Changing an antibody against a Bacteroidota sorting domain protein

The target is a secretion system C-terminal sorting domain-containing protein from Bacteroidota: MDCPPAPKPFTDKCIQMHIESLQPMLVEDSSHLTVLDCTTGRLVLKVLDIQGRVAKTVVTSMEEGNQRIALNMSDLRSGVYVLNAFFRDSFIKSFRFTKQ

The starting antibody Fv, numbered sequentially along each chain: VH: EVKLEESGGGLVQPGGSMKLSCAASGFLFKFFPFDWVRQSPEKGLEWVAEIKPKLQNFATNYAESVKGRFTISRDDSRSVVYLQMNNLKPEDTGIYYCTGVFSMYWGQGTTLTVSS VL: DIVLTQSPASLAVSLGQRATISCRASESVIKGGLIFLNWFQQKAGQPPKFLIYAASILASGVPARFSGSGSGTDFSLIIHPVEEDDTAVYFCQQDKGVPHTFGGGTKLEIK

Folding the sequences together gives this model.
Amino acid sequence: MDCPPAPKPFTDKCIQMHIESLQPMLVEDSSHLTVLDCTTGRLVLKVLDIQGRVAKTVVTSMEEGNQRIALNMSDLRSGVYVLNAFFRDSFIKSFRFTKQ
Amino acid sequence: EVKLEESGGGLVQPGGSMKLSCAASGFLFKFFPFDWVRQSPEKGLEWVAEIKPKLQNFATNYAESVKGRFTISRDDSRSVVYLQMNNLKPEDTGIYYCTGVFSMYWGQGTTLTVSS
Amino acid sequence: DIVLTQSPASLAVSLGQRATISCRASESVIKGGLIFLNWFQQKAGQPPKFLIYAASILASGVPARFSGSGSGTDFSLIIHPVEEDDTAVYFCQQDKGVPHTFGGGTKLEIK
């Protein structure tokens, strides 16, 4: 169900999803994002290198409920990365991971 | 070239206050957490505080020994991290390092001496 | 808090030989398959320098004579062959959780 713009002070109470984990955090080729209690909407994942440059962007449409999103990281060079997750254009969570 | 430069250290009496600054360049500052770490002969390297990027609402964490007395903050437009230190104690004496990007980058340190 | 215990406190190694520095954590530093155990080198009068992350991955520009190993709670930094430039104090650090904690350091001297 769409979450309308909340009146103040209810903005935080309208968030309709929770990102539980990114696993594994030591990544060879792929990892998975575990999402709980999601509504329908657009998920955008921006993967940044240690200079802050966008190395990869993943866009996917989320379904209701709990989901695991497979992430292909095989195109990344070895190093440390930050994944920033946005749902319906709102920031949800950041994850650090290491690509082998 | 990534660079972190601390400033603001010096001599202060117990109970006094001091504010440290850390100027950063060479990377996209606003996307990364930053920490203060101090070093003394008695305690070695001791993590003091962290501040998360804006996307994580500038959330902060503090070592128990400084909680309530120290405040970490950041100014993303100037690429500067601060550490406001109040009610200083002799055990706060040490070299204070600014660290960024998961401890990958360290400044040269600035020395705080808390002594009567 | 995760306590990191380094041994030995100091060690003297002949040029060209192997140095082994141990770090033991009071609890696991693994989360999501990633090992949150890092190594730093600190030369006299300088800040710590990032050396190894994820227990075994060399930071950019670190010579191949440095290596790290370990699992769960027991970790080692190995320098082979030891060179004069390696005179320093070496620290392990965990950043799995707050507070981030450091080992007490191991001073390496070249005979």

All structures and binding outcomes here are computed predictions, and none has been measured.

Step 1 makes light p.Ile57Leu in CDR-L2, where isoleucine grazes the target's Leu26 and Thr98. The result is expected to be a stronger binder and becomes the working design. Leucine only brushes Thr98, so the contacts do not explain the gain.

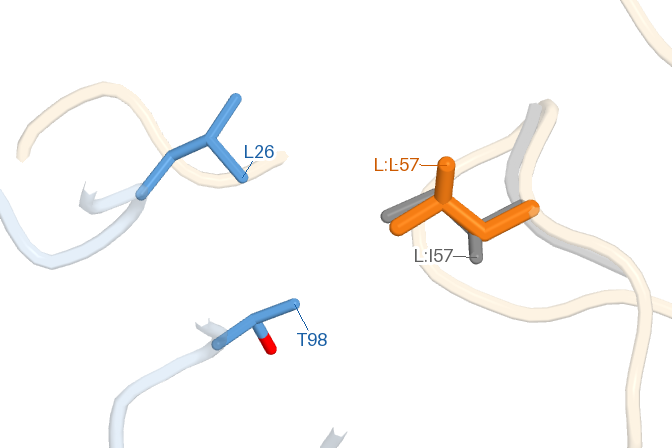
Light p.Ile57Leu near target Leu26 and Thr98, with the old side chain gray, the new one orange and target residues blue. In every panel, a dashed line is a polar contact in that particular model; the text goes by what most predictions agree on, which may be fewer bonds.

Step 2 tries heavy p.Leu55Met in CDR-H2. The leucine rests against Asn84, Phe86 and Phe91 on the target's strands. A weaker binder is expected, and leucine stays. The variant cannot be placed reliably, but flexible methionine may fit this largely aromatic patch less well than compact, branched leucine.

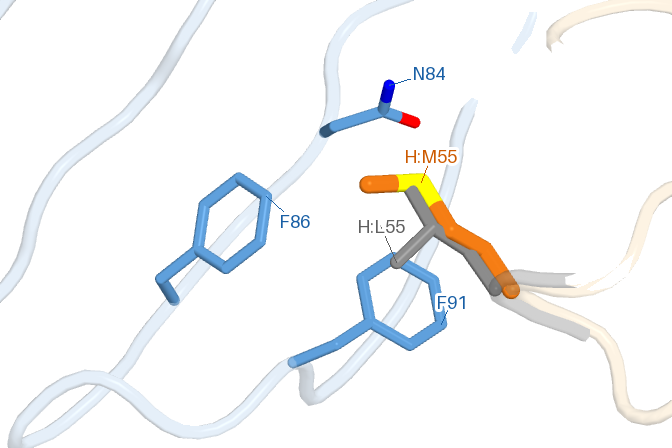
Heavy p.Leu55Met with target Asn84, Phe86 and Phe91.

Step 3 pairs heavy p.Leu28His in CDR-H1 with light p.Gly32Val in CDR-L1. Both old residues form backbone-to-backbone hydrogen bonds with target loops, the leucine with Gln51 and the glycine with Met25. The leucine also lies against target Gly52. This variant is expected to be a much weaker binder and is dropped. Its modelled position is uncertain. Either change could disturb a backbone pairing, and their effects cannot be separated.

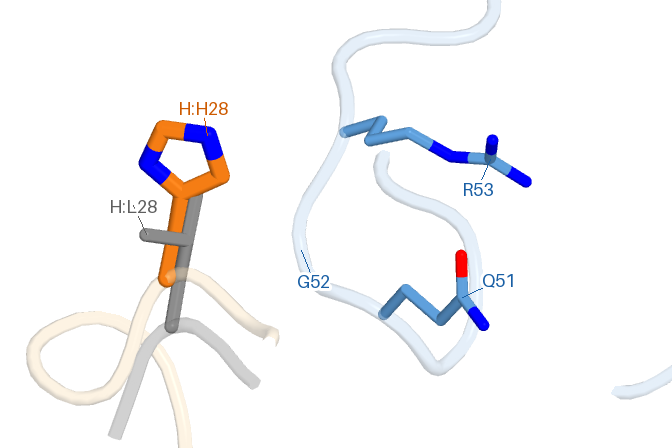
Heavy p.Leu28His with target Gln51, Gly52 and Arg53.

Step 4 combines heavy p.Leu28Ile and heavy p.Phe31Leu. Leu28 meets target Gln51 and Gly52 as before, while Phe31, also in CDR-H1, leans on target Leu48. The prediction is a far weaker binder, so neither change is kept. No dependable arrangement of the complex emerges. Isoleucine branches close to the backbone and might strain the pairing with Gln51, though the change at heavy 31 could also be responsible.

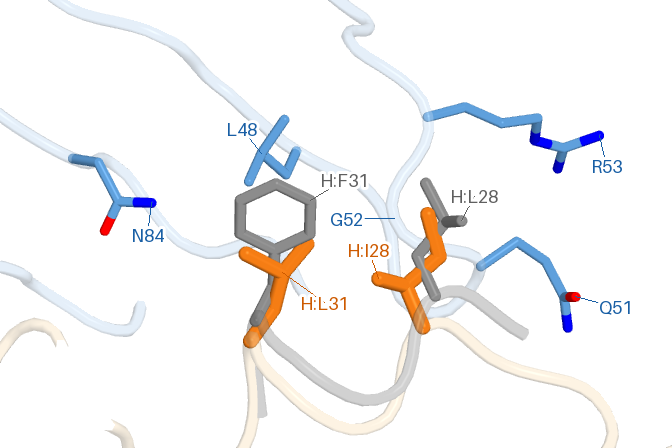
Heavy p.Leu28Ile and p.Phe31Leu with target Leu48, Gln51, Gly52, Arg53 and Asn84.

Step 5 makes heavy p.Phe31Asn alone, replacing the ring that sits against target Leu48. This one is expected to be a stronger binder and is carried forward. Asparagine still meets Leu48 and adds a hydrogen bond to the backbone of target Gly52. Nearby, heavy Leu28 gains contact with target Arg53, while heavy Phe32 loses target Val82. The new bond probably helps, and it is one that neither phenylalanine nor leucine can offer from its side chain.

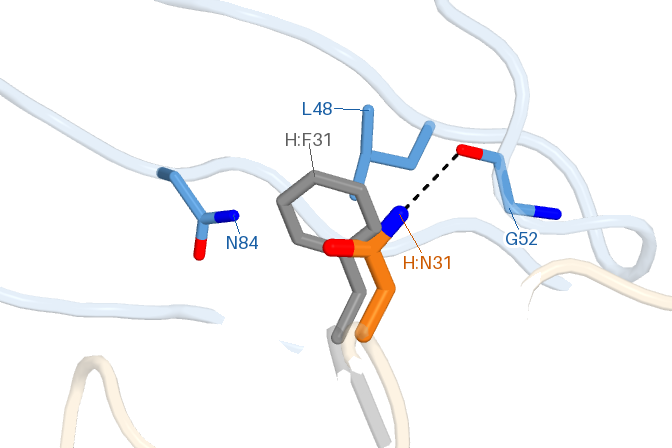
Heavy p.Phe31Asn with target Leu48, Gly52 and Asn84.

Step 6 tests heavy p.Met104Leu in CDR-H3, where methionine touches both Ile50 and Val80 of the target. The working design keeps methionine, because the variant is expected to be a weaker binder. Leucine holds Ile50 but loses Val80, suggesting that it is too short to span the two hydrophobic residues.

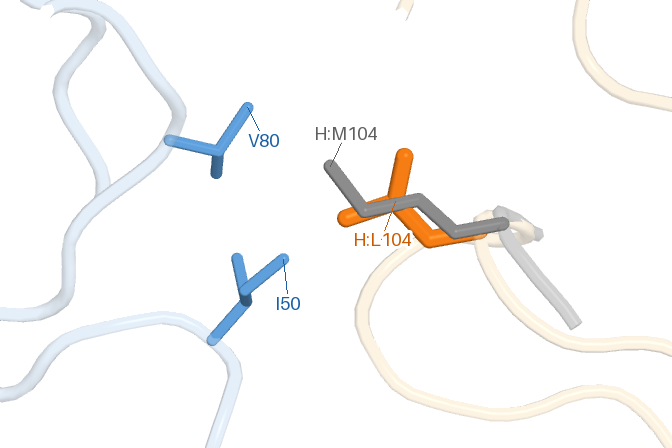
Heavy p.Met104Leu with target Ile50 and Val80.

Step 7 brings together heavy p.Leu55Ile and light p.Leu34Gln. The heavy leucine contacts target Asn84, Phe86 and Phe91, and the light one, in CDR-L1, contacts target Met25, Leu26 and Thr98. A weaker binder is predicted, and both leucines remain. Isoleucine gives up Asn84. Glutamine keeps Met25 and hydrogen-bonds to Thr98, including its backbone, but loses Leu26. Light Tyr53 also picks up target Gly79. The new bonds may not repay the lost packing, since polar groups must shed water to form them, but neither change is tested alone.

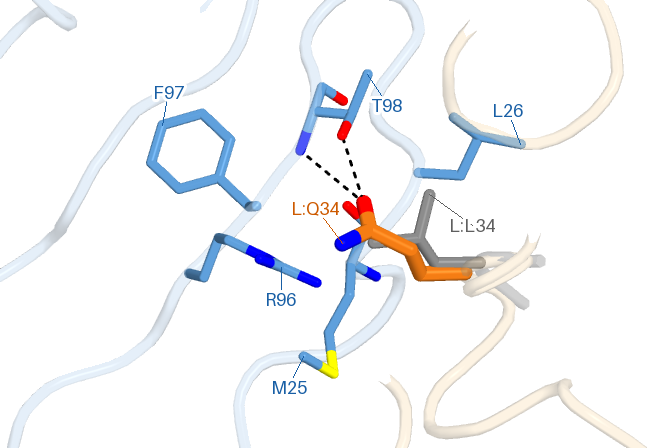
Light p.Leu34Gln with target Met25, Leu26, Arg96, Phe97 and Thr98.

Step 8 introduces light p.Gly33Asn at a CDR-L1 position that only skims target Leu26. The variant is expected to be a much weaker binder and is set aside. With no trustworthy model of its complex, the cause is open. Glycine may allow a backbone turn or a close approach that a side chain would hinder.

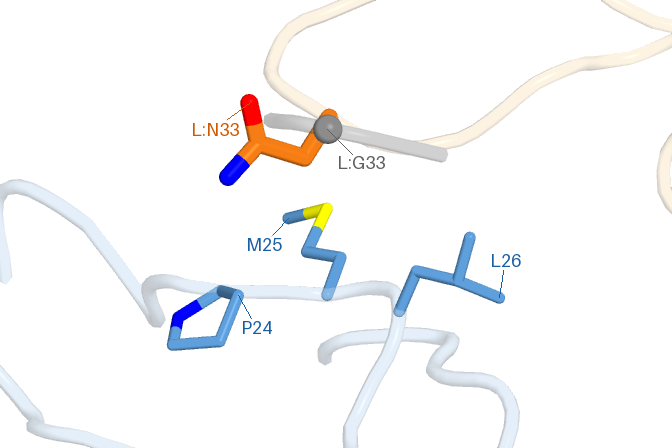
Light p.Gly33Asn with target Pro24, Met25 and Leu26.

Step 9 changes the same loop with light p.Ile30Leu and light p.Gly32Asn. Ile30 has no lasting contact with the target, and Gly32 pairs its backbone with that of target Met25. Together they are expected to give a stronger binder, and both join the working design. Leu30 stays out of contact, while Asn32 preserves the backbone bond and settles against target Gln23 and Met25. That added surface is a plausible reason, although Leu30 may help shape the loop. Light 32 evidently can accept a side chain, despite the earlier result involving valine.

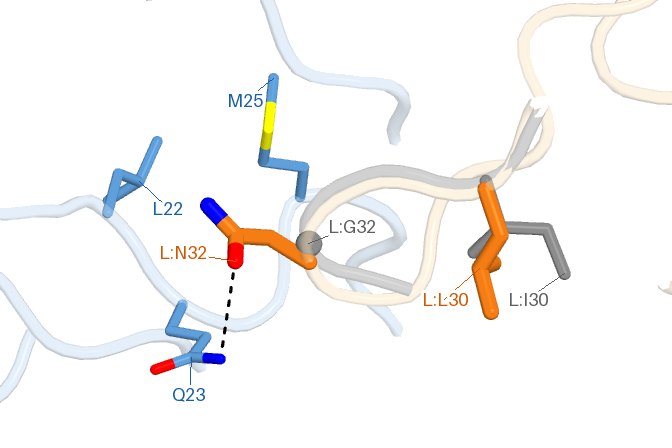
Light p.Gly32Asn and p.Ile30Leu with target Leu22, Gln23 and Met25.

Step 10 makes light p.Leu57Ser. In the working design, this leucine lightly touches target Leu26, Thr98 and Gln100. Serine is expected to make a far weaker binder, so leucine is retained. The variant's placement is too uncertain to show contacts. Since leucine outperforms both isoleucine and serine, bulk and shape may matter here, perhaps by supporting the neighboring antibody loops.

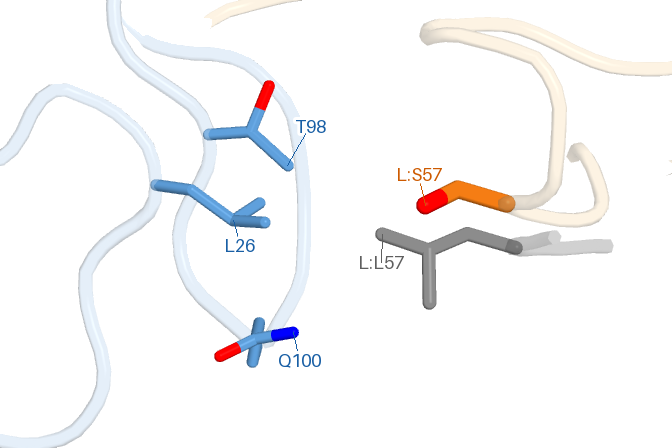
Light p.Leu57Ser with target Leu26, Thr98 and Gln100.

Step 11 couples heavy p.Tyr105Asn in CDR-H3 with light p.Lys31Glu in CDR-L1. The tyrosine grazes target Ile50 and Gln51, and the lysine lies along target Met25. The pair is adopted, as the expected result is a stronger binder. Asn105 makes no persistent contact, Glu31 still meets Met25, and light Asn32 gains a hydrogen bond to the backbone of target Leu22. A better-seated CDR-L1 could account for the gain, but neither change can claim it alone.

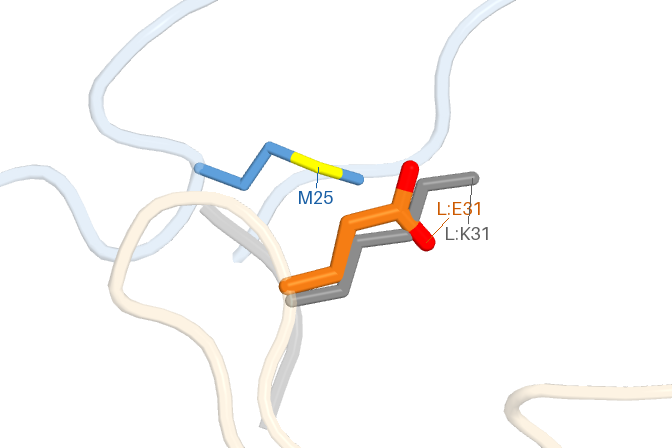
Light p.Lys31Glu with target Met25.

Step 12 applies heavy p.Gly26Ser and heavy p.Phe32Val in CDR-H1. The glycine brushes target Gln51, while the phenylalanine covers target Ile50, Gln51 and Gly52. A much weaker binder is expected, and the working design stands. Ser26 still only brushes Gln51, and Val32 retains just Gln51. Elsewhere, heavy Asn31 gains packing with target Gly52 and heavy Met104 with target Val80, while light Asn32 trades its bond to target Leu22 for one to Gln23. Losing the broad aromatic ring is the likeliest cause, though serine may contribute.

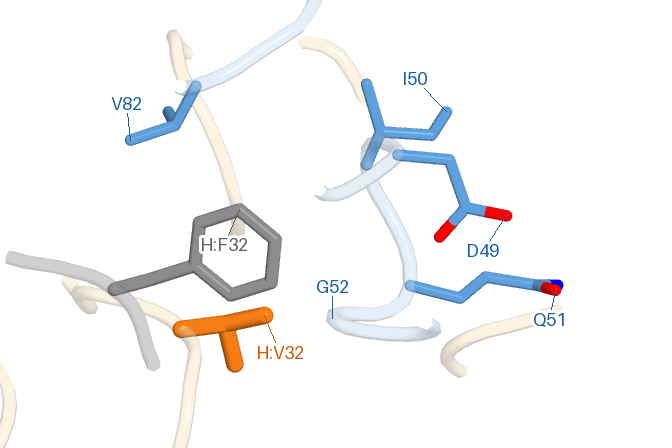
Heavy p.Phe32Val with target Asp49, Ile50, Gln51, Gly52 and Val82.

Step 13 makes heavy p.Phe34Met in CDR-H1 and light p.Lys96Tyr in CDR-L3. Neither old residue touches the target consistently. The variant is expected to be a stronger binder and becomes the working design. The new residues also lack regular target contacts, so the interface offers no explanation. An indirect effect on loop shape is possible.

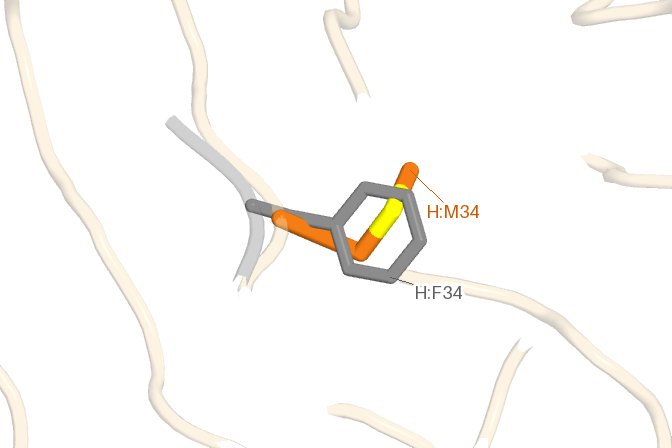
Heavy p.Phe34Met, with no target residue close enough to be drawn.

Step 14 tries heavy p.Met104Ile with light p.Ala59Tyr. The methionine spans target Ile50 and Val80, while the alanine, in CDR-L2, has no sustained contact. Predicted binding is about the same, and the changes are not taken up. Ile104 keeps Val80 but loses Ile50, which Tyr59 now grazes, and light Tyr53 gains target Gly79. Like leucine, isoleucine reaches only one of methionine's partners. The new contacts may offset that loss.

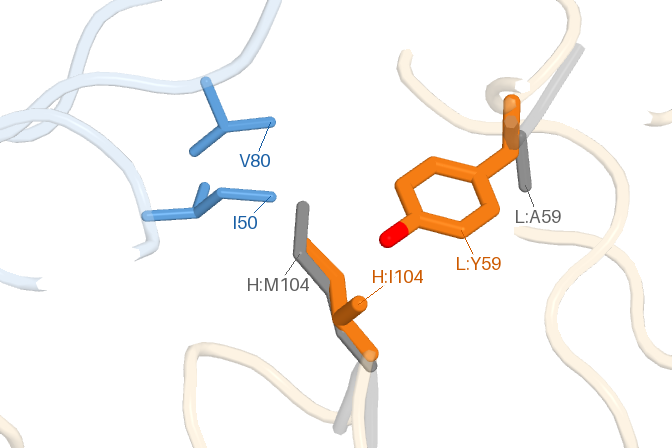
Heavy p.Met104Ile and light p.Ala59Tyr with target Ile50 and Val80.

Step 15 combines light p.Asn32Asp and light p.Asp95Asn. Asn32 touches target Gln23 and Met25 and hydrogen-bonds to the backbones of target Leu22 and Met25. Asp95, in CDR-L3, forms a salt bridge with target Arg96. This variant is expected to be a weaker binder and is discarded. Asp32 keeps the packing and the Met25 bond but swaps the Leu22 bond for one to Gln23. Neutral Asn95 is left with only a glancing contact to Arg96. The lost charge pair probably costs something, though the two changes are not separated.

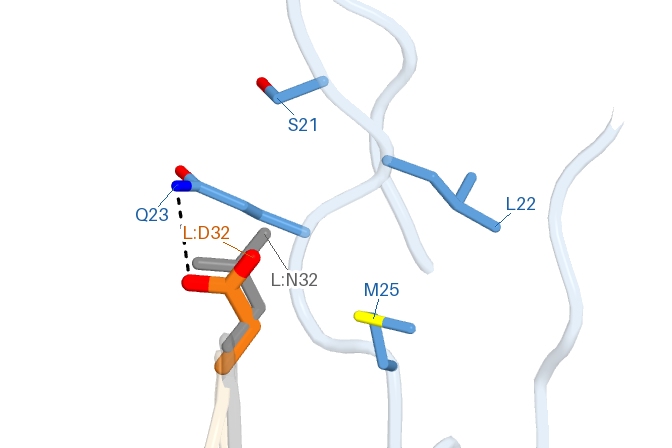
Light p.Asn32Asp with target Ser21, Leu22, Gln23 and Met25.

The best design overall is the one from step 13, which is expected to be a much stronger binder than the start and has a confidently predicted interface. It carries heavy p.Phe31Asn, p.Phe34Met and p.Tyr105Asn, with light p.Ile30Leu, p.Lys31Glu, p.Gly32Asn, p.Ile57Leu and p.Lys96Tyr.

Its sequence is: VH: EVKLEESGGGLVQPGGSMKLSCAASGFLFKNFPMDWVRQSPEKGLEWVAEIKPKLQNFATNYAESVKGRFTISRDDSRSVVYLQMNNLKPEDTGIYYCTGVFSMNWGQGTTLTVSS VL: DIVLTQSPASLAVSLGQRATISCRASESVLENGLIFLNWFQQKAGQPPKFLIYAASLLASGVPARFSGSGSGTDFSLIIHPVEEDDTAVYFCQQDYGVPHTFGGGTKLEIK

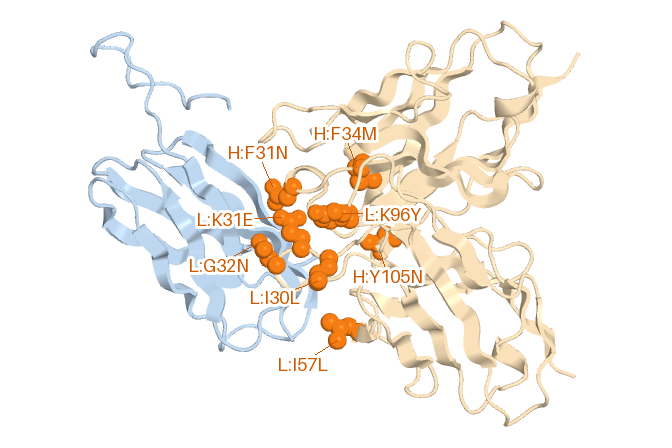
The whole final complex, with the target pale blue, the antibody pale orange and side chains that differ from the start as orange spheres.

The predictions favor a binder that holds two target loops through their backbones and covers the strands with hydrophobic side chains. Around the target loop from Ile50 to Arg53, they favor heavy Leu28 for backbone pairing, a small hydrogen-bonding asparagine at heavy 31 and an aromatic ring at heavy 32. Around target Leu22 to Leu26, they favor asparagine at light 32, glycine at light 33 and a hydrophobic leucine at light 34.

On the strands, heavy Leu55 suits the patch at target Phe86 and Phe91, and the long heavy Met104 links target Val80 to Ile50 in the loop. Target Arg96 is met by an acid, light Asp95, and by the rings of heavy Phe102 and light Phe36, although neither ring was varied.

The clearest things to avoid, each predicted to weaken binding on its own, are asparagine at light 33, serine at light 57, methionine at heavy 55 and leucine at heavy 104. Paired changes also caution against replacing heavy Leu28, shrinking heavy Phe32, making light 34 polar or neutralizing light Asp95. Even a residue with little target contact can matter in these predictions, as leucine at light 57 shows.